Student: The target is a Streptomyces thiol reductase thioredoxin: MAVTAITSLDHFREVIEGSTPALIGFWAAWNEPWRRMDPSFESVSNEEGSAKVAFYTVNLDDHQDIAQEAGTQVIPTLLLHKDGTRTDGVNGAHPDHLKRLVEEGSSL

The starting minibinder is: NEEELDDGGLSEDELLALIKQRGFRKEIEPEKRRFVKNTVTLEERNRFLRRARELFRKKVGPISEKKFRRLMIRLMREMAEEIEKEQ

In silico complex, binder last:
């Protein structure tokens, strides 16, 4: 499954209100913790066990309005949403928590 | 292309050469290392970028916010690579 970039507030709202669990990675340029985790994010998105979760990214250098709407204050952050509800999230670049969030999203 | 050009017409390569000549790179290095290696807040990052752009204006010259962000991406990648080689 491809990781999709969210580039508008309308798209972000559609994603978080949807019935498909959405795992969203919030990142910014030249941040090494995200740079090191990015390959894991893409790799996990292609695993069979992740098929129930849609994967997205938001570039916060270009979309601070989305960051404000999402309520994220730190870079990087992973957030999990379904049906308009933020169900979980992790601050920082933690690959082990990425898999936990995907397992959680798959059971929603 | 939504960018406005307000940097006096210099290319990114020319700007990179000027920041070295004018000491801009040295001035930001301690804070840059922190923002490269760590989880940071958006507020801290935005404050750093504003301070860095004002310093750039003093040391080098005027630059749009968008052009400055692109320049910082290139500079920070170079500096991150240098940090890795020091290991």
């Amino acid at each position: 499954m491809a990781v999709t970039a969210i580039t508008s507030l309308d798209h972000f709202r559609e994603v978080i209100e949807g019935s498909t669990p959405a795992l969203i990675g919030f990142w910014a340029a030249w941040n090494e913790p995200w740079r090191r985790m990015d390959p894991s994010f893409e790799s996990v998105s292609n695993e069979e066990g992740s098929a129930k979760v849609a994967f997205y990214t938001v570039n916060l250098d270009d979309h601070q309005d989305i960051a404000q709407e999402a309520g994220t204050q730190v870079i990087p952050t992973l957030l999990l949403h379904k049906d308009g509800t933020r169900t979980d999230g992790v601050n920082g670049a933690h690959p082990d928590h990425l898999k936990r969030l995907v397992e959680e999203g798959s059971s929603l | 292309n939504e960018e406005e050009l307000d940097d006096g017409g210099l290319s990114e390569d020319e700007l990179l050469a000027l920041i070295k000549q004018r000491g801009f790179r040295k001035e930001i290095e301690p804070e840059k290392r922190r923002f490269v290696k760590n989880t940071v807040t958006l507020e801290e990052r935005n404050r750093f970028l504003r301070r860095a752009r004002e310093l750039f204006r003093k040391k080098v010259g005027p630059i749009s916010e968008k052009k400055f962000r692109r320049l910082m991406i290139r500079l920070m990648r170079e500096m991150a690579e240098e940090i890795e080689k020091e290991q």

How does it sit?

Tutor: All structures and outcomes here are computed predictions, not measurements. I mark target residues as such; the rest are the binder's. Phe35, Arg45, Phe48, Leu49, Ile73 and Met76 surround target Trp30. Val36, Val40 and Leu42 form backbone hydrogen bonds with target Glu32, Ile75 and Gln73, respectively. Each candidate modifies the best design so far, the incumbent.

Student: Lys37 grazes target Glu32 and Pro33, and Met76 rests against target Trp30. If I introduce Lys37His and Met76Tyr, does predicted binding go down?

Tutor: Yes, it drops sharply. No reliable pose emerges, so contacts cannot tell us which substitution is responsible.

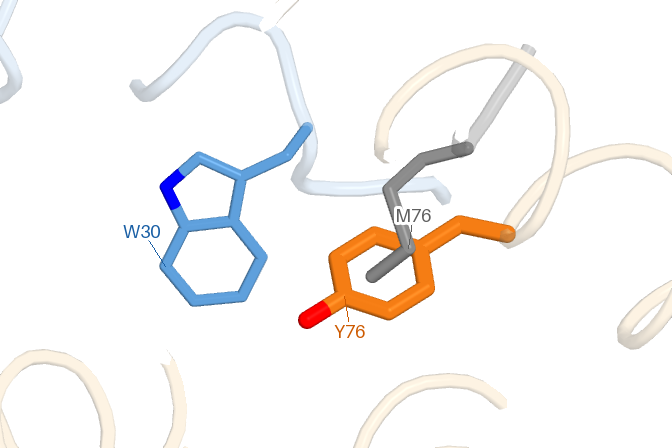
Met76Tyr is shown beside target Trp30, with the old side chain gray, the new one orange and target residues blue. The close-ups each come from a single predicted structure, whose polar contacts are dashed; the text follows the consensus of the predictions, so the two can differ.

Student: Phe35 and Arg45 touch target Trp30, and Arg45 forms a salt bridge with target Asp61. How do Phe35Arg and Arg45His alter the interaction?

Tutor: The modelled interaction is diminished, and the placement is uncertain. Both substitutions may disturb the packing around that tryptophan.

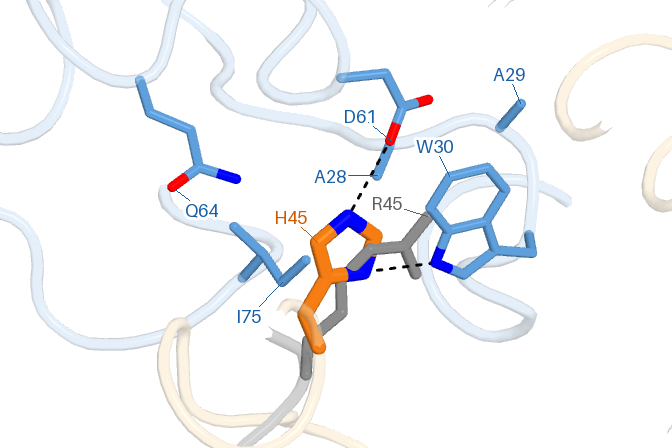
Arg45His is shown with target Ala29, Trp30 and Asp61.

Student: Leu42 contacts target Leu60 and Ile75, while Asn46 hydrogen-bonds to target Gln64. What is the expected affinity change for Leu42Lys with Asn46Ser?

Tutor: A large decrease, with no dependable pose. Lysine may put charge against a nonpolar patch, and serine may fall short of the glutamine.

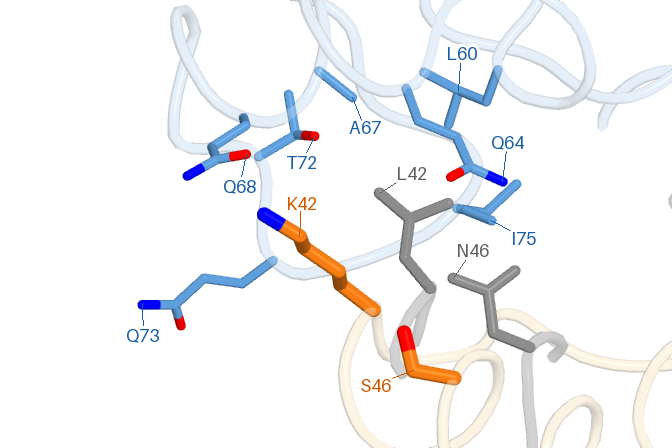
Leu42Lys and Asn46Ser are shown with target Leu60, Gln64 and Ile75.

Student: Val36, Leu42 and Arg45 meet target Glu32, Ile75 and Asp61, respectively. With Val36Ser, Leu42Asp and Arg45His, should we expect improvement?

Tutor: No, expect a steep decline. The binder cannot be placed confidently. Burying aspartate could be costly, but its effect isn't isolated.

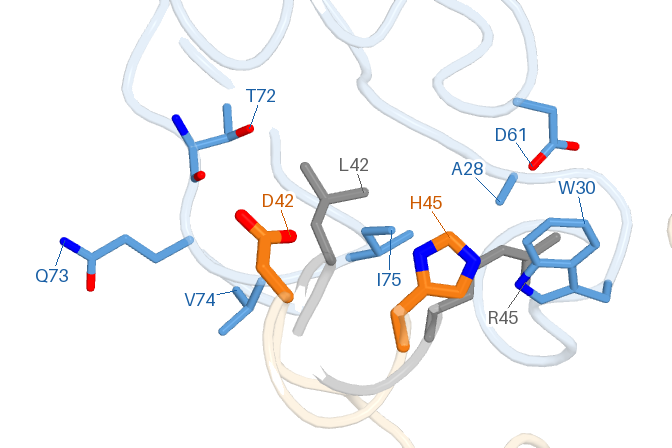
Leu42Asp and Arg45His are shown with target Trp30, Asp61 and Ile75.

Student: Val36 bonds to the backbone of target Glu32, and Arg45 touches target Trp30 and Asp61. Weaker or stronger with Val36Ile and Arg45Phe?

Tutor: Much stronger, by prediction, and this becomes the incumbent. Ile36 keeps the backbone bond. Phe45 gives up the salt bridge but lies against target Trp30, and Val40 gains packing against target Ile75. An aromatic ring probably suits this nonpolar surface, though either substitution could contribute.

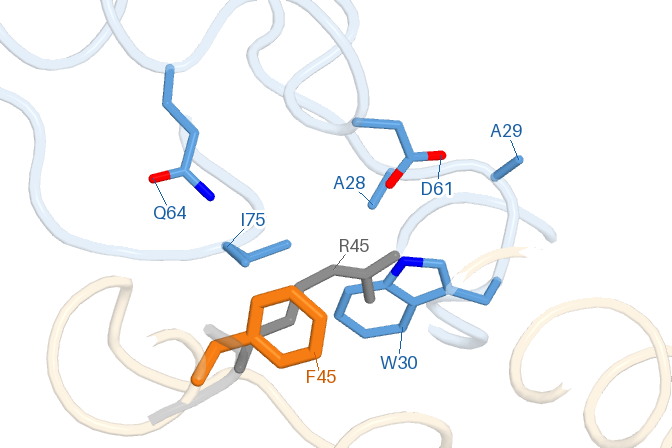
Arg45Phe is shown with target Trp30, Asp61 and Ile75.

Student: Now the backbone of Phe35 bonds to target Asn31, and Ile73 touches target Asp61. Do Phe35Val and Ile73Pro lower predicted binding?

Tutor: Yes, greatly. The binder shifts: Pro73 meets target Ala29 and Trp30, Val35 has no stable contact, and the backbone bonds from Ile36 and Asn38 to the target disappear. Proline probably distorts the binder's fourth helix.

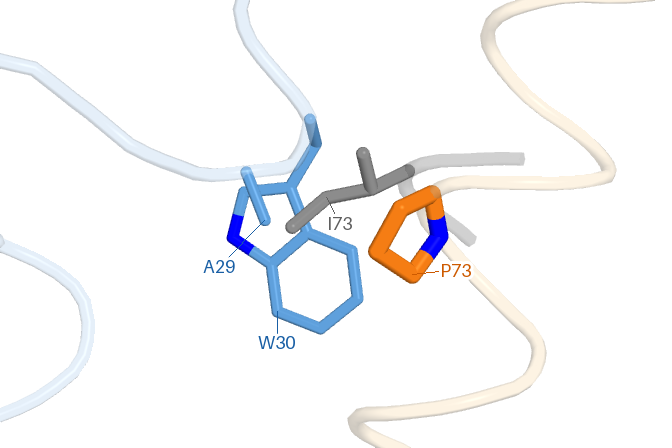
Ile73Pro is shown with target Ala29 and Trp30, with the old binder overlaid on the new pose.

Student: Leu42 lies against target Gln64, Gln73 and Ile75, and Ile73 against target Asp61. How do Leu42Ser and Ile73Leu alter the interaction?

Tutor: They leave the predicted interaction about the same, so the incumbent stays. Leu73 still touches target Asp61. Ser42 loses the packing but retains the backbone bond to target Gln73, which may matter more.

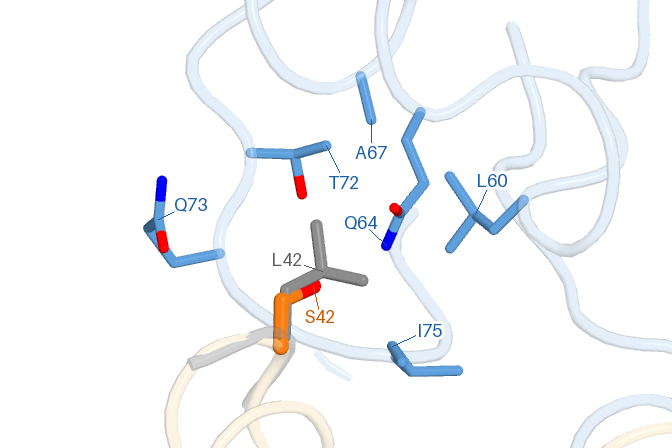
Leu42Ser is shown with target Gln64, Gln73 and Ile75.

Student: Lys37 forms a salt bridge with target Glu32, and Phe45 contacts target Trp30. What affinity change is expected for Lys37Ser with Phe45Arg?

Tutor: A large decrease, without a trustworthy pose. Serine cannot make that bridge, and arginine returns charge to a site that seems to prefer a ring.

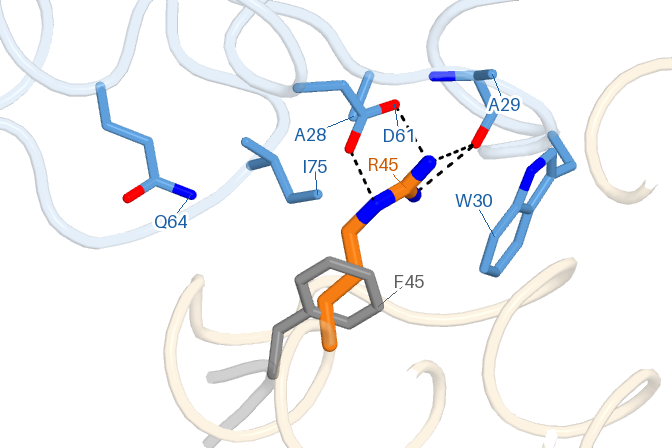
Phe45Arg is shown with target Trp30, Asp61 and Ile75.

Student: Ile36 pairs with the backbone of target Glu32, and Ala80 touches target Trp30. Should Ile36Ser with Ala80Leu improve things?

Tutor: No, expect a large decline. Ser36 hydrogen-bonds to target Glu32, and Leu80 reaches target Trp30, Glu32 and Arg35. However, the Lys37 salt bridge and Asn38 backbone bond vanish, suggesting that the stretch after position 36 is unsettled.

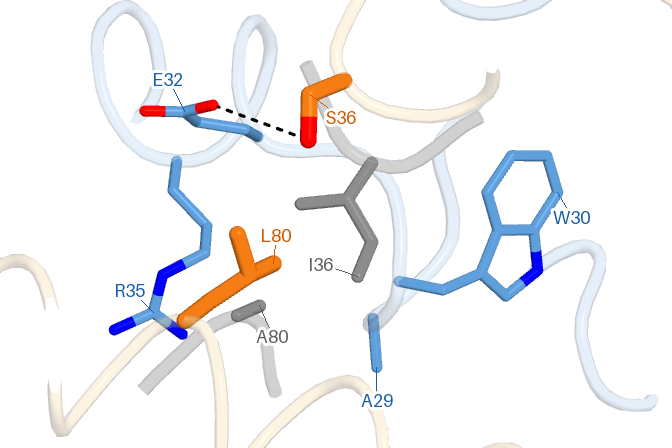
Ala80Leu and Ile36Ser are shown with target Trp30, Glu32 and Arg35.

Student: Ala80 sits on target Trp30, and Glu81 brushes target Arg35. Weaker or stronger with Ala80Trp and Glu81Gln?

Tutor: Far weaker in the prediction. Trp80 meets target Arg35 instead, Gln81 makes no lasting contact, and Glu84 loses its salt bridge to that arginine. Tryptophan may be too bulky here.

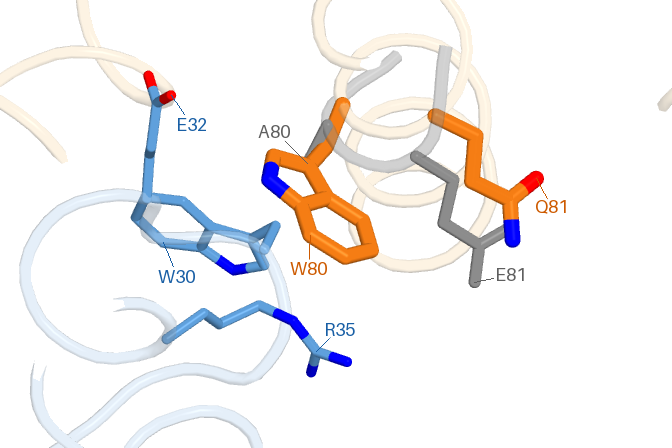
Ala80Trp and Glu81Gln are shown with target Trp30, Glu32 and Arg35.

Student: Thr39 touches target Pro76 and Gly92, Arg69 bonds to the target backbone at Leu60 and Asp61, and Met76 meets target Trp30. Do Thr39Leu, Arg69Ile and Met76Phe reduce predicted binding?

Tutor: Yes, steeply. Leu39 moves to target Val74, Ile69 loses contact, and Phe76 stays on the tryptophan. Asn46 also loses its bond to target Gln64, so missing polar anchors may contribute.

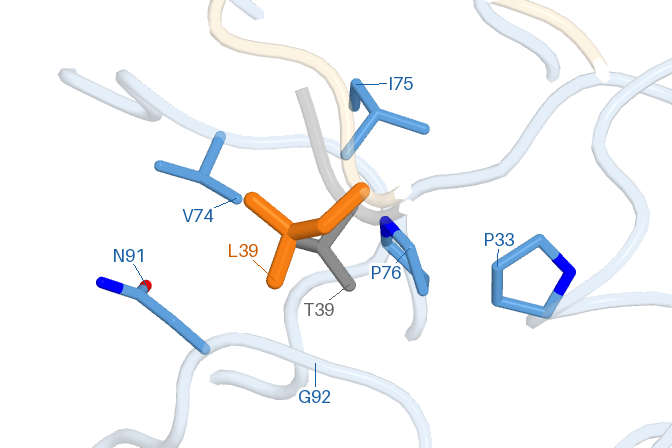
Thr39Leu is shown with target Val74, Pro76 and Gly92.

Student: Val40, Ile73 and Arg77 contact target Ile75, Asp61 and Ala29, respectively. What do Val40Phe, Ile73Tyr and Arg77Phe do to the interaction?

Tutor: The computed interaction is greatly diminished, with no convincing pose. Three added rings may crowd the interface.

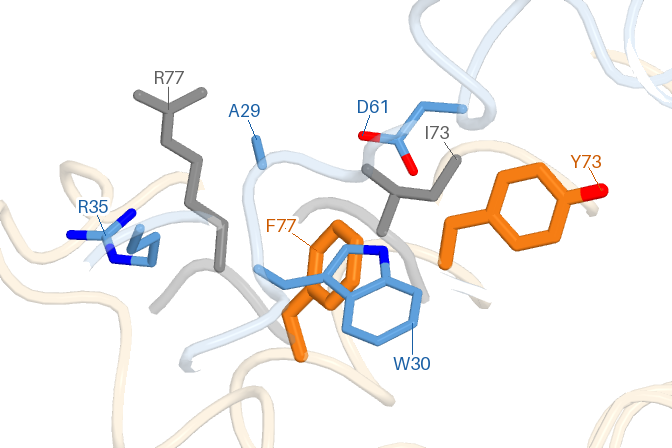
Arg77Phe and Ile73Tyr are shown with target Ala29, Trp30 and Asp61, with the candidate overlaid on the incumbent's pose.

Student: Ile36 has its backbone bond to target Glu32, and Phe45 rests on target Trp30. What is the expected affinity change for Ile36Val with Phe45Tyr?

Tutor: None to speak of, and the incumbent remains. Val36 keeps the bond, while Tyr45 contacts target Trp30 and Ile75. This suggests that the earlier gain owes more to a ring at 45 than to isoleucine at 36.

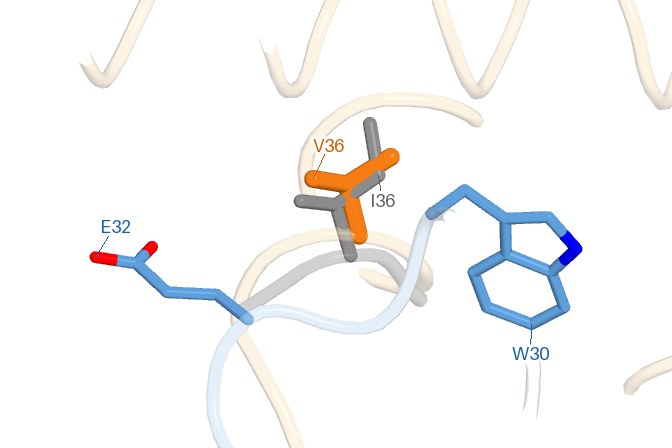
Ile36Val is shown with target Trp30 and Glu32.

Student: Lys37 pairs with target Glu32, and Phe45 with target Trp30. Should we expect improvement from Lys37Ser and Phe45Leu?

Tutor: No, expect a sharp decline. Leu45 still touches the tryptophan, but Ser37 only skims target Glu32 and Pro33. Losing the ring, the charge or both could explain it.

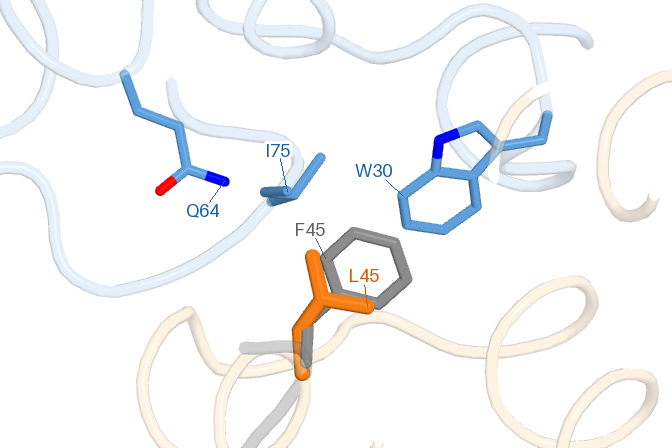
Phe45Leu is shown with target Trp30, Gln64 and Ile75.

Student: Phe45 meets target Trp30, and Ile73 meets target Asp61. Weaker or stronger with Phe45Arg and Ile73Arg?

Tutor: Much weaker, as modelled, and the pose is unresolved. Despite the nearby aspartate, two charged side chains probably substitute poorly for nonpolar packing.

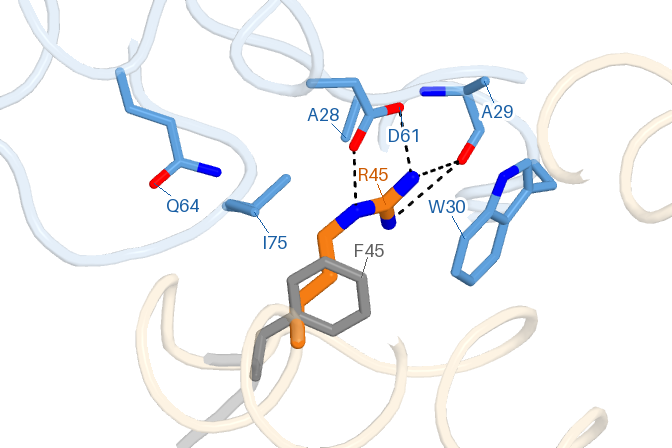
Phe45Arg is shown with target Trp30, Asp61 and Gln64.

Student: Val40 contacts target Ile75 through both packing and a backbone bond, and Ile73 touches target Asp61. With Val40Tyr and Ile73Tyr, does predicted binding go down?

Tutor: Yes, it drops. Tyr40 keeps those contacts and hydrogen-bonds to target Trp30, while Tyr73 adds a bond to target Gln64. Yet Thr39, Leu42 and Arg69 each lose a contact, so the rings may displace their neighbours.

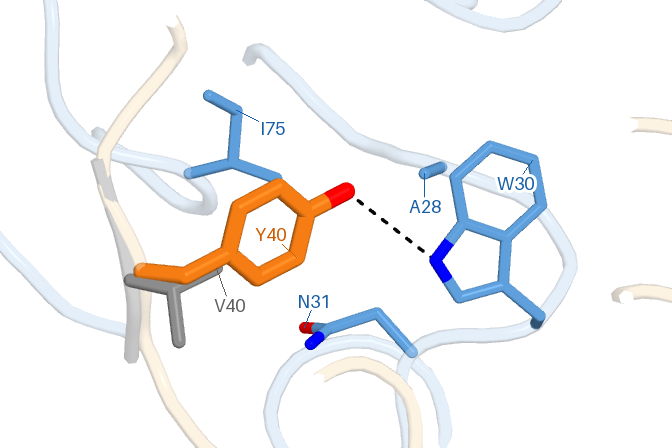
Val40Tyr is shown with target Trp30 and Ile75.

Student: Lys37 bridges to target Glu32, and the Asn38 backbone bonds to target Asn31. How do Lys37Leu and Asn38Leu alter the interaction?

Tutor: The predicted interaction is diminished. Leu38 preserves the backbone bond, but Leu37 merely leans on the glutamate. The lost charge pairing is a plausible cause.

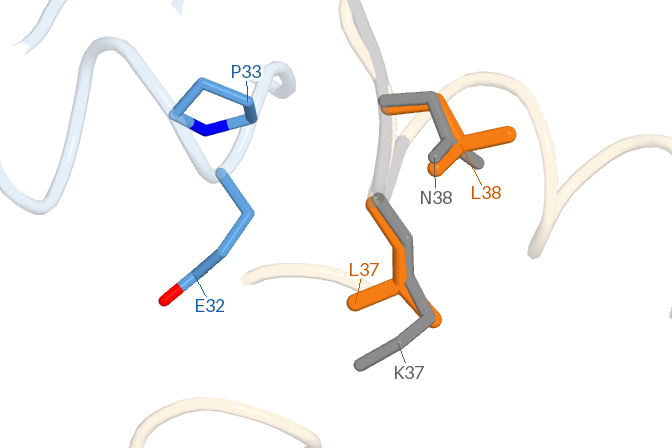
Asn38Leu and Lys37Leu are shown with target Glu32 and Pro33.

Student: Glu3 and Gly8 are loop residues without persistent target contacts, and Ala80 touches target Trp30. What affinity change is expected for Glu3Asp, Gly8Leu and Ala80Leu?

Tutor: An increase, and all three carry forward. Asp3 and Leu8 stay out of contact, while Leu80 spans target Trp30, Glu32 and Arg35. Fuller packing probably helps, although the other substitutions could act indirectly. It also points to Ile36Ser as the likelier problem in the earlier Leu80 candidate.

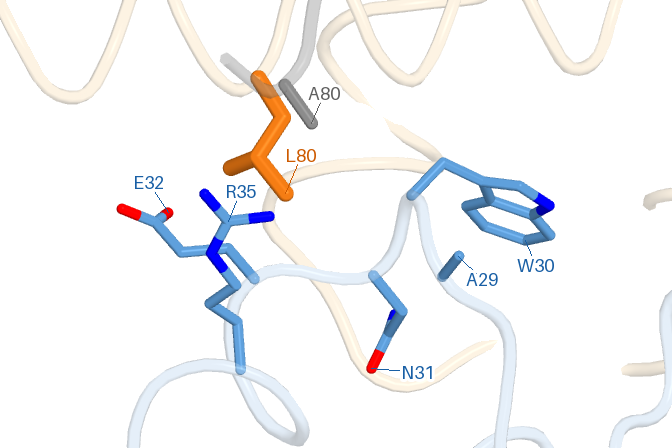
Ala80Leu is shown with target Trp30, Glu32 and Arg35.

Student: Phe35 now only grazes target Trp30 and Asn31, while Arg77 contacts target Ala29 and Trp30. Weaker or stronger with Phe35Val and Arg77Lys?

Tutor: Stronger, by prediction, making this the incumbent. Val35 and Ile36 both settle against target Trp30, and Lys77 keeps the contact with target Ala29. The smaller valine may let its helix fit more closely, but neither substitution is isolated.

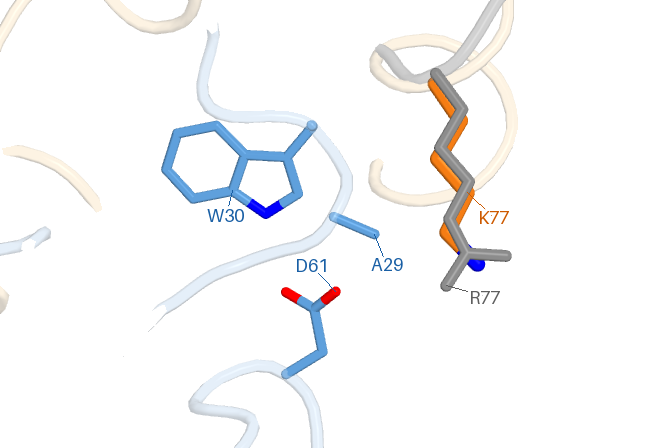
Arg77Lys is shown with target Ala29, Trp30 and Asp61.

Student: Which design is best overall?

Tutor: This one, carrying Glu3Asp, Gly8Leu, Phe35Val, Val36Ile, Arg45Phe, Arg77Lys and Ala80Leu. It has a confidently modelled interface and is predicted to bind far better than the start: NEDELDDLGLSEDELLALIKQRGFRKEIEPEKRRVIKNTVTLEEFNRFLRRARELFRKKVGPISEKKFRRLMIRLMKEMLEEIEKEQ

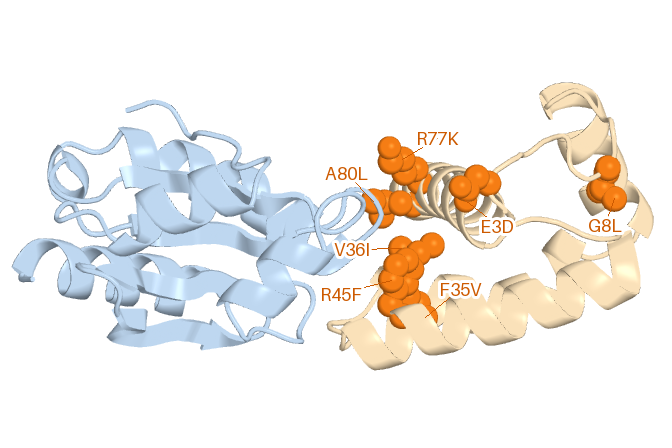
The final complex is shown with the target pale blue, the binder pale orange and side chains that differ from the start as orange spheres.

Student: So what does this target want from a binder?

Tutor: The predictions favor a nonpolar cradle around target Trp30: phenylalanine or tyrosine at 45, supported by the medium-sized Val35, Ile36, Ile73, Met76 and Leu80. They also favor intact backbone bonds from positions 36, 38, 40 and 42 to target Glu32, Asn31, Ile75 and Gln73, with compact side chains at 39 and 40. Position 42 appears to tolerate serine.

Around that core, they favor Lys37 and Glu84 opposite the charges of target Glu32 and Arg35, with Asn46 bonding to target Gln64 and Arg69 to the backbone of target Asp61.

They disfavor candidates with arginine, histidine or leucine at 45, charge at 42, serine at 36, proline or arginine at 73, or aromatic rings at 40, 73, 76 or 80. Because these substitutions come in groups, each preference remains an inference.